# Shaping a nanobody against a Bartonella azoreductase

The target is an FMN-dependent NADH-azoreductase from an unclassified Bartonella: MRLLHIKVSQDLEGSSSRKASAYLVDKLKALHPDISETIIDLAQNPLPHLDSAMITAIFTKPELRNEAQWELLKKSDELVDQLFNHEILVISSPIYNLGLPSVLKAWFDHVTRAGRTFAFKSDGTKTGLVHNLKAFCVFSTGSIFSAGPFVSDDQFTPYVRVALEYIGIKDLTNFRIEGTQDAKTRDTALAHGLKQIDHFFEV

The starting nanobody is: QVQLAESGGGLVQPGGSLRLSCSASGGVISFFDFGWYRQAPGKQRELVAQIAAGSIGITNYADSVKGRFTISRDNVEKRVYLEMNNLKPEDTAVYYCNADMGDDQYWGQGTQVTVSS

The two are predicted to dock like this:
Amino acid sequence: MRLLHIKVSQDLEGSSSRKASAYLVDKLKALHPDISETIIDLAQNPLPHLDSAMITAIFTKPELRNEAQWELLKKSDELVDQLFNHEILVISSPIYNLGLPSVLKAWFDHVTRAGRTFAFKSDGTKTGLVHNLKAFCVFSTGSIFSAGPFVSDDQFTPYVRVALEYIGIKDLTNFRIEGTQDAKTRDTALAHGLKQIDHFFEV
Amino acid sequence: QVQLAESGGGLVQPGGSLRLSCSASGGVISFFDFGWYRQAPGKQRELVAQIAAGSIGITNYADSVKGRFTISRDNVEKRVYLEMNNLKPEDTAVYYCNADMGDDQYWGQGTQVTVSS
Repeated sequence: MRLLHIKVSQDLEGSSSRKASAYLVDKLKALHPDISETIIDLAQNPLPHLDSAMITAIFTKPELRNEAQWELLKKSDELVDQLFNHEILVISSPIYNLGLPSVLKAWFDHVTRAGRTFAFKSDGTKTGLVHNLKAFCVFSTGSIFSAGPFVSDDQFTPYVRVALEYIGIKDLTNFRIEGTQDAKTRDTALAHGLKQIDHFFEV
Repeated sequence: QVQLAESGGGLVQPGGSLRLSCSASGGVISFFDFGWYRQAPGKQRELVAQIAAGSIGITNYADSVKGRFTISRDNVEKRVYLEMNNLKPEDTAVYYCNADMGDDQYWGQGTQVTVSS
């Protein structure tokens, strides 16, 4: 069983999302000791933003691509191949500015590929092509978005759900570490997040 | 159910011009990548021209036809065209219209183009 672990937080040592996703992976490995983990750390190894040359290469059929276009797509093709070659996806991310950190958005841009991860049927119906992936999203936020006056400000959670569904990943479980900057909750935020993970594994 | 029908093939002298047309019916045409493929006797089918789906309008060509062939589409009339100029004997082939949405491909019956003096 192969697990793909996407790490996003710029805080390599103190990140609540990194700590919580490590805890989740340890739980999964305890259940499935045969898990092989692949780590993509987008904070340490960010992806290039899509530019016009890369967009042109994406929309060029493989039969007509030149060598430079194939080189531009090499990393994107590797990331797509990883989605098809793994059974578990773990996304570990903070919320930055109500939404996705820029490095995580770039990952979505590189894996959302027409004819590879999604397609249209002749009736105009969109179909996602990544069928075999169980996704977990472990995310942290300074504020509380699960309830109260700021629920509608969360643009991270709905985006990740829709973007994963767009490529066919419909089995998504979220774990929240929220209130990390709130004086009332910051000292217990991680523990509450870990408790959500423990509860998920209760029989 | 998508159906494609090519027309406009025929016999032409070297240096001549032809315009192929592909009518498409069924489905939502604006979501299709269209291509013109050709197959000469004894050779494998090859993609010679492509036009991407949607409004992005990207077109691409095989090196053998660049500058001589032009693909275009009319989403309202549900047609795809191949303007072929400065035709050469090596352009002799059956030309096929192709519609591709990544999951499914659709093909016409083909139209013969013969370039001969």

The site has two main parts. One runs from target Thr56 to Leu64 and presents aromatic Phe59 and positively charged Lys61. The other centers on target Ala119 to Gly124, where a strand and loop offer backbone hydrogen bonds.

Residues are numbered sequentially along each chain, without an antibody numbering scheme. Every structure and outcome here is computed rather than measured.

## Around target Ser122 and Leu129

If binder phenylalanine 32 is swapped to arginine, predicted binding stays about the same. In CDR1, the first binding loop, Phe32 rests against target Ser122. Arginine instead hydrogen bonds to that residue's backbone, while binder Phe31 loses contact with target Gly124. The trade appears even, and the starting sequence remains the incumbent, the best design so far.

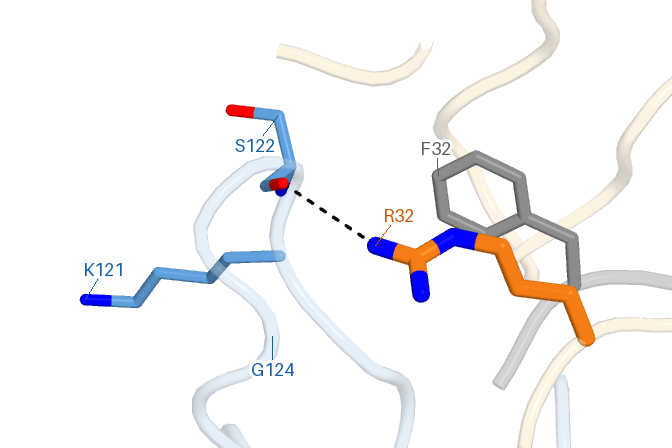
Phenylalanine 32 to arginine, with the old side chain gray, the new one orange, and target Lys121, Ser122 and Gly124 blue. Only one of the repeated predictions is pictured each time, with dashes for its possible hydrogen bonds; some don't hold up in repeat predictions, and the text doesn't count them.

With aspartate 103 swapped to leucine in CDR3, modelled binding improves. Aspartate only grazes target Ala119, Thr127 and Leu129, whereas leucine settles against Leu129. A nonpolar neighbor probably suits a hydrocarbon side chain better than a charged one. This design becomes the incumbent.

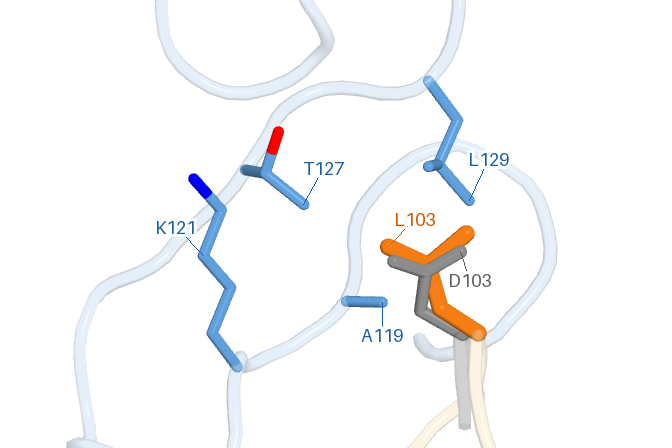
Aspartate 103 to leucine, beside target Ala119, Lys121, Thr127 and Leu129.

## Target Lys61 and its neighbors

In silico, aspartate 100 to glutamate should lower affinity sharply. Asp100, in CDR3, lies against target Lys61 and forms a salt bridge with it. The glutamate design yields no reliable model of the complex. Since the charge is preserved, the extra carbon may spoil the geometry.

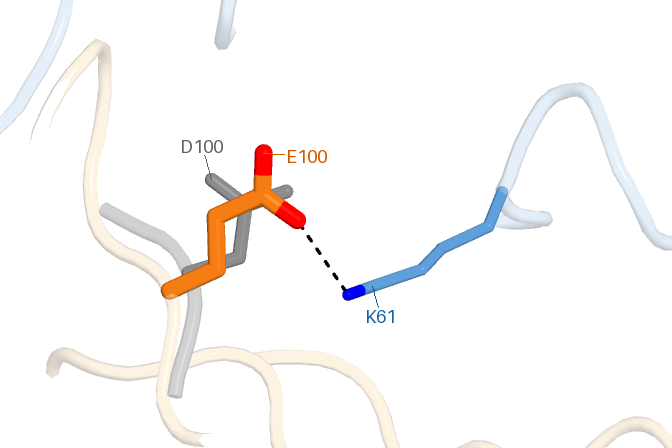
Aspartate 100 to glutamate, with target Lys61.

Under two swaps, valine 28 to alanine and aspartate 100 to asparagine, the predicted interface becomes far weaker. In the incumbent, CDR1's Val28 shares a backbone hydrogen bond with target Ser122 and touches Asp123 and Gly124. Alanine offers less surface, and asparagine removes the charge facing target Lys61. The design cannot be placed confidently, and the two effects cannot be separated.

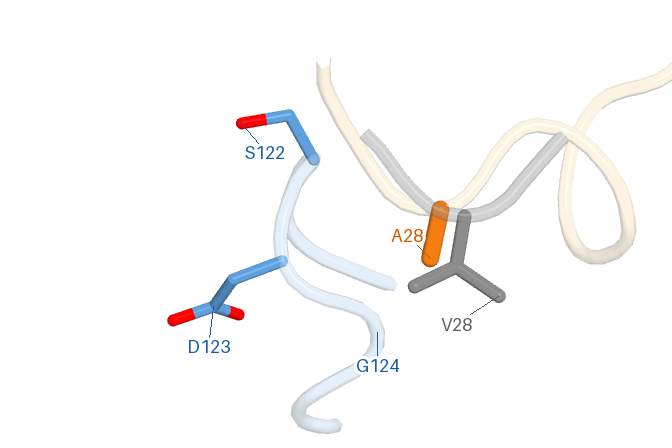
Valine 28 to alanine, laid onto the earlier design's pose near target Ser122, Asp123 and Gly124.

The call for glutamine 50 to serine is that predicted binding goes down. From CDR2, Gln50 hydrogen bonds to the backbone of target Phe59 and Lys61 and presses against Thr60 and Lys61. Serine, apparently too short for those bonds, only skims target Lys61 and Leu64. Binder Asp33 gains a salt bridge to Lys61, but binder Asn60 loses its contact with Leu64. Glutamine stays.

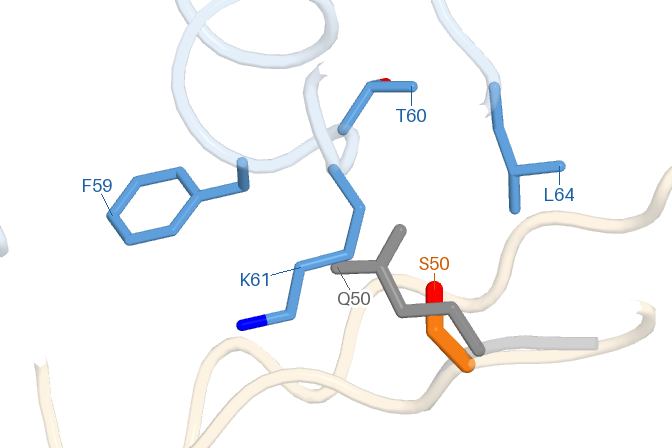
Glutamine 50 to serine, among target Phe59, Thr60, Lys61 and Leu64.

## Along the target's Phe120 strand and Ser122 loop

Glycine 102 to glutamine gives a design predicted to be on par with the incumbent. Glycine hardly engages the target, while glutamine reaches from CDR3 to target Ala114, Gly115 and Ala119 and hydrogen bonds to the Phe120 backbone. Binder Leu103 gains a backbone bond to Phe120 and contacts with Phe120 and Lys121, but leaves Leu129. Binder Phe31 also loses Phe120, and binder Tyr37 loses a hydrogen bond to target Glu63. Gains and losses seem to cancel, and glycine is kept.

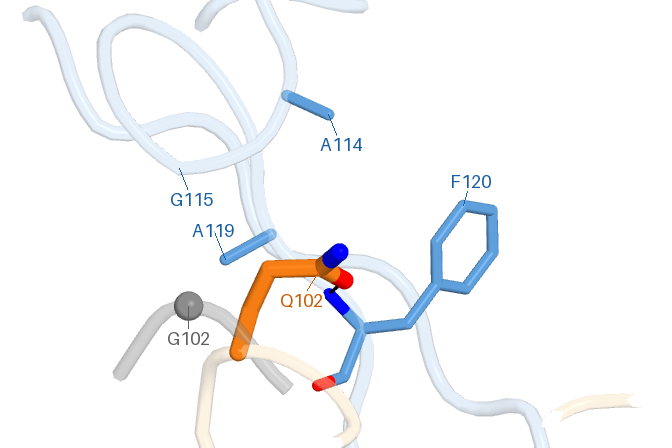
Glycine 102 to glutamine, with target Ala114, Gly115, Ala119 and Phe120.

If valine 28 becomes asparagine, computed binding is roughly unchanged. Valine's backbone bond to target Ser122 and its packing against Asp123 and Gly124 give way to a faint touch on Ser122. Binder Asn60 also loses target Leu64. The contacts do not explain why this costs so little, and the incumbent stands.

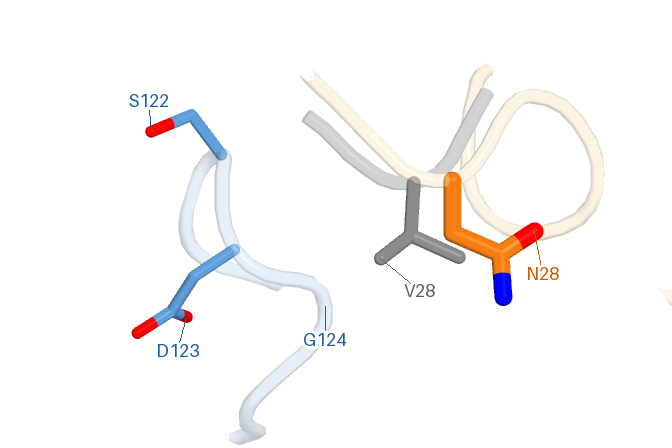
Valine 28 to asparagine, next to target Ser122, Asp123 and Gly124.

## The binder loops facing Lys61

With aspartate 100 swapped to glycine, binding is expected to be greatly reduced. Glycine has no side chain to pair with target Lys61 and may also loosen CDR3. No dependable bound arrangement emerges.

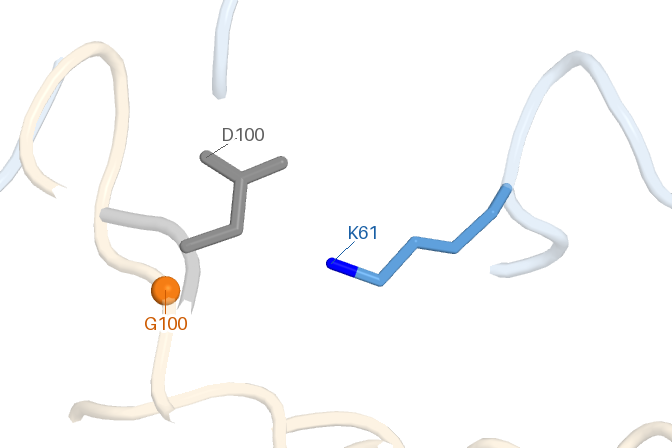
Aspartate 100 to glycine, opposite target Lys61.

In silico, glutamine 50 to glutamate together with aspartate 100 to serine should cut affinity steeply. There is no trustworthy pose to inspect, but chemistry suggests two problems. Glutamate lacks the amide that donates hydrogen bonds to the target backbone, and serine cannot form a salt bridge with target Lys61. An acid at position 50 does not rescue this design.

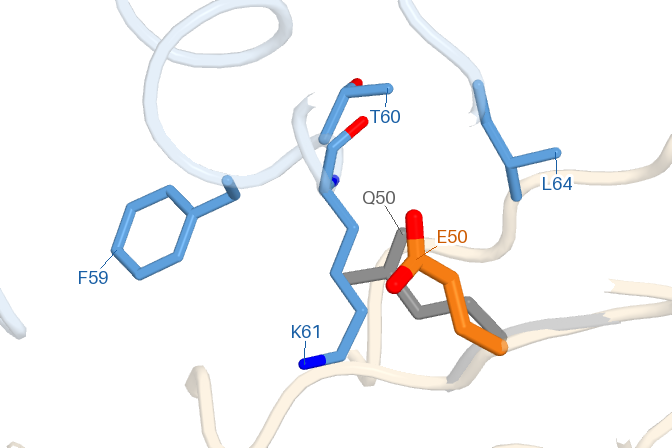
Glutamine 50 to glutamate, overlaid on the earlier design's pose with target Phe59, Thr60, Lys61 and Leu64.

Under aspartate 100 to leucine plus glycine 102 to aspartate, the modelled interface becomes much weaker. Leucine cannot complement the charge of target Lys61, and the new acid occupies a position that previously just brushed target Gly115 and Ala119. The complex is too uncertain to read, but moving the charge along CDR3 seems to be no substitute. The incumbent keeps Asp100.

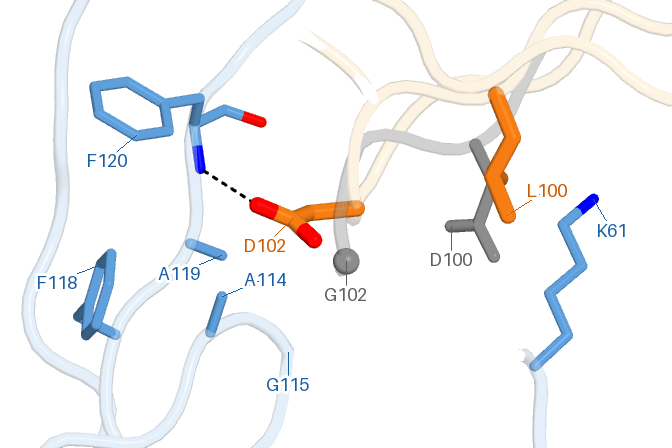
Aspartate 100 to leucine and glycine 102 to aspartate, with target residues including Lys61, Gly115, Ala119 and Phe120.

## The target's Ser122 and Phe59 surfaces

For glycine 27 to arginine, the computed call is that binding is down. This CDR1 glycine lightly touches target Ser122. Arginine finds no lasting partner, and binder Phe31 loses contact with target Gly124. The added bulk, or the loss of glycine's flexibility, may disturb the loop. The swap is dropped.

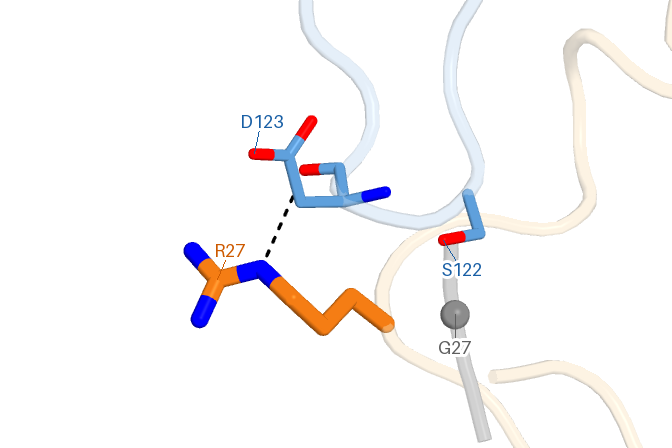
Glycine 27 to arginine, near target Ser122 and Asp123.

Isoleucine 58 to phenylalanine with glycine 102 to valine is predicted to make a poorer binder than the incumbent. Position 58, in CDR2, contacts target Phe59 with either side chain. Valine adds packing against target Gly115 and Ala119, but neighboring binder Met101 loses its backbone bond to target Phe120 and its contact with Ser122. A branched residue may pull CDR3 out of alignment, although neither swap is tested alone. The pair is set aside.

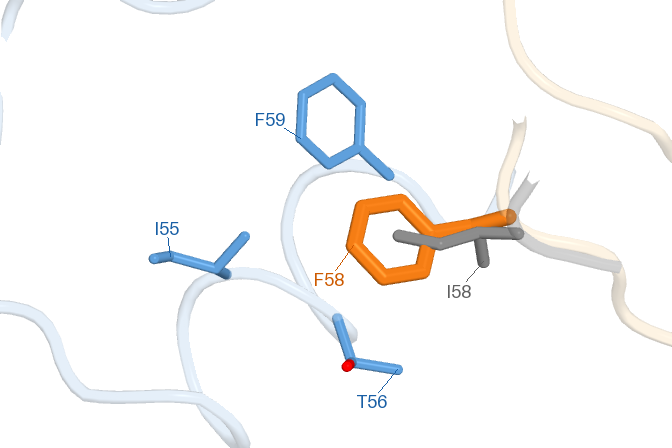
Isoleucine 58 to phenylalanine, beside target Ile55, Thr56 and Phe59.

If phenylalanine 31 is swapped to valine, predicted binding improves. Both residues reach from CDR1 to target Phe120 and Gly124, so the contacts do not explain the gain. The smaller nonpolar side chain may simply fit more comfortably. Val31 joins Leu103 in the new incumbent.

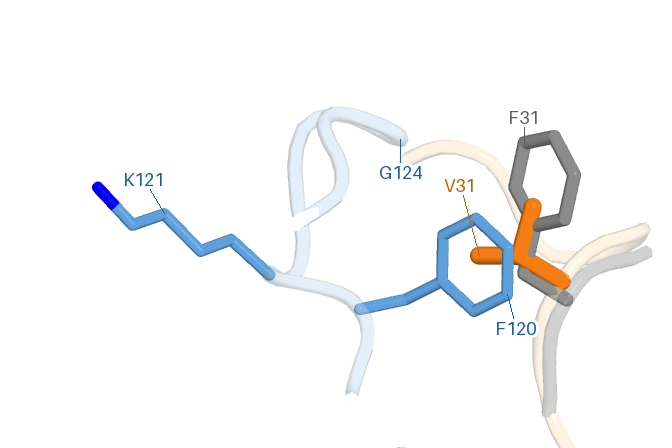
Phenylalanine 31 to valine, with target Phe120, Lys121 and Gly124.

With phenylalanine 32 changed to aspartate, expected binding falls a long way. The ring lies against target Ser122, whereas aspartate holds no stable contact. Binder Val31 also loses target Gly124, and binder Leu103 loses Ala119. Since arginine is tolerated here in an earlier design, short reach or negative charge is a likelier cause than the missing ring itself. Phe32 stays.

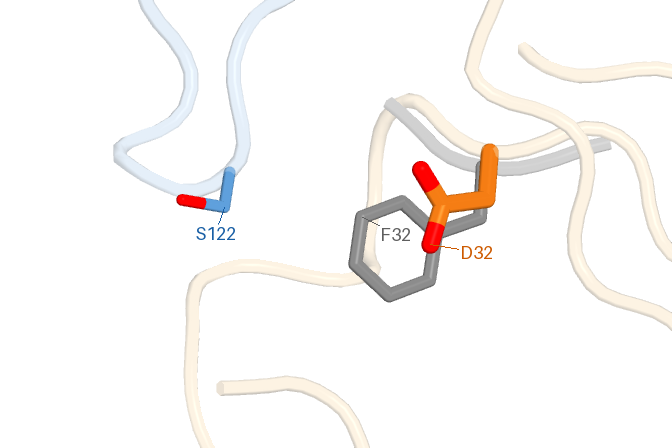
Phenylalanine 32 to aspartate, near target Ser122.

In silico, isoleucine 58 to phenylalanine combined with methionine 101 to serine should raise affinity. Phe58 keeps isoleucine's contacts with target Thr56 and Phe59 and adds Thr60. In CDR3, Ser101 gives up methionine's contacts with target Lys121 and Ser122, but retains the backbone bond to Phe120 and adds a side-chain hydrogen bond to that same backbone.

Elsewhere, binder Asp33 gains a salt bridge to target Lys61, and binder Gln50 reaches Leu64. Binder Ala52, Asn60 and Leu103 lose packing against target Phe59, Thr60 and Leu129, respectively. Neither swap can take sole credit, and both pass into the incumbent.

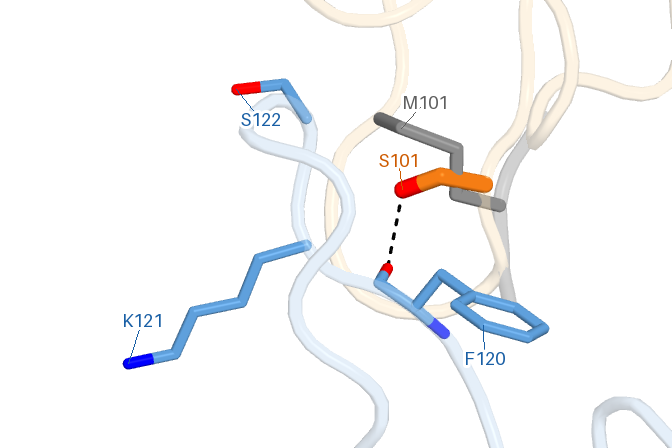
Methionine 101 to serine, alongside target Phe120, Lys121 and Ser122.

## The whole interface

The best design of the series carries Val31, Phe58, Ser101 and Leu103. It has a confidently modelled interface and is predicted to bind far better than the start.

Its sequence is: QVQLAESGGGLVQPGGSLRLSCSASGGVISVFDFGWYRQAPGKQRELVAQIAAGSIGFTNYADSVKGRFTISRDNVEKRVYLEMNNLKPEDTAVYYCNADSGLDQYWGQGTQVTVSS

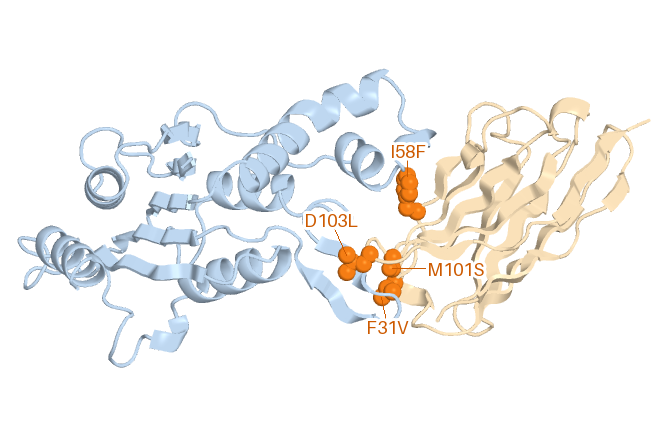
The final complex, with the target pale blue, the binder pale orange, and side chains that differ from the start as orange spheres.

Around target Lys61, the predictions favor precise polar chemistry. Binder position 100 wants aspartate: every design that replaces it fares far worse, even with glutamate. Position 50 favors glutamine, which can reach the target backbone and donate hydrogen bonds.

Along the target's Phe120 strand, they favor modest nonpolar side chains, valine at binder position 31 and leucine at 103, and an intact backbone bond from 101. Serine at 101 is favored in combination with phenylalanine at 58, which covers target Phe59. Position 32 accepts a large side chain, phenylalanine or arginine, that reaches target Ser122.

The predictions argue against aspartate at 32, arginine at 27, serine at 50, and valine at 102 paired with phenylalanine at 58. Extra contacts from position 102 bring no predicted gain in these designs, where they come with losses elsewhere in the interface.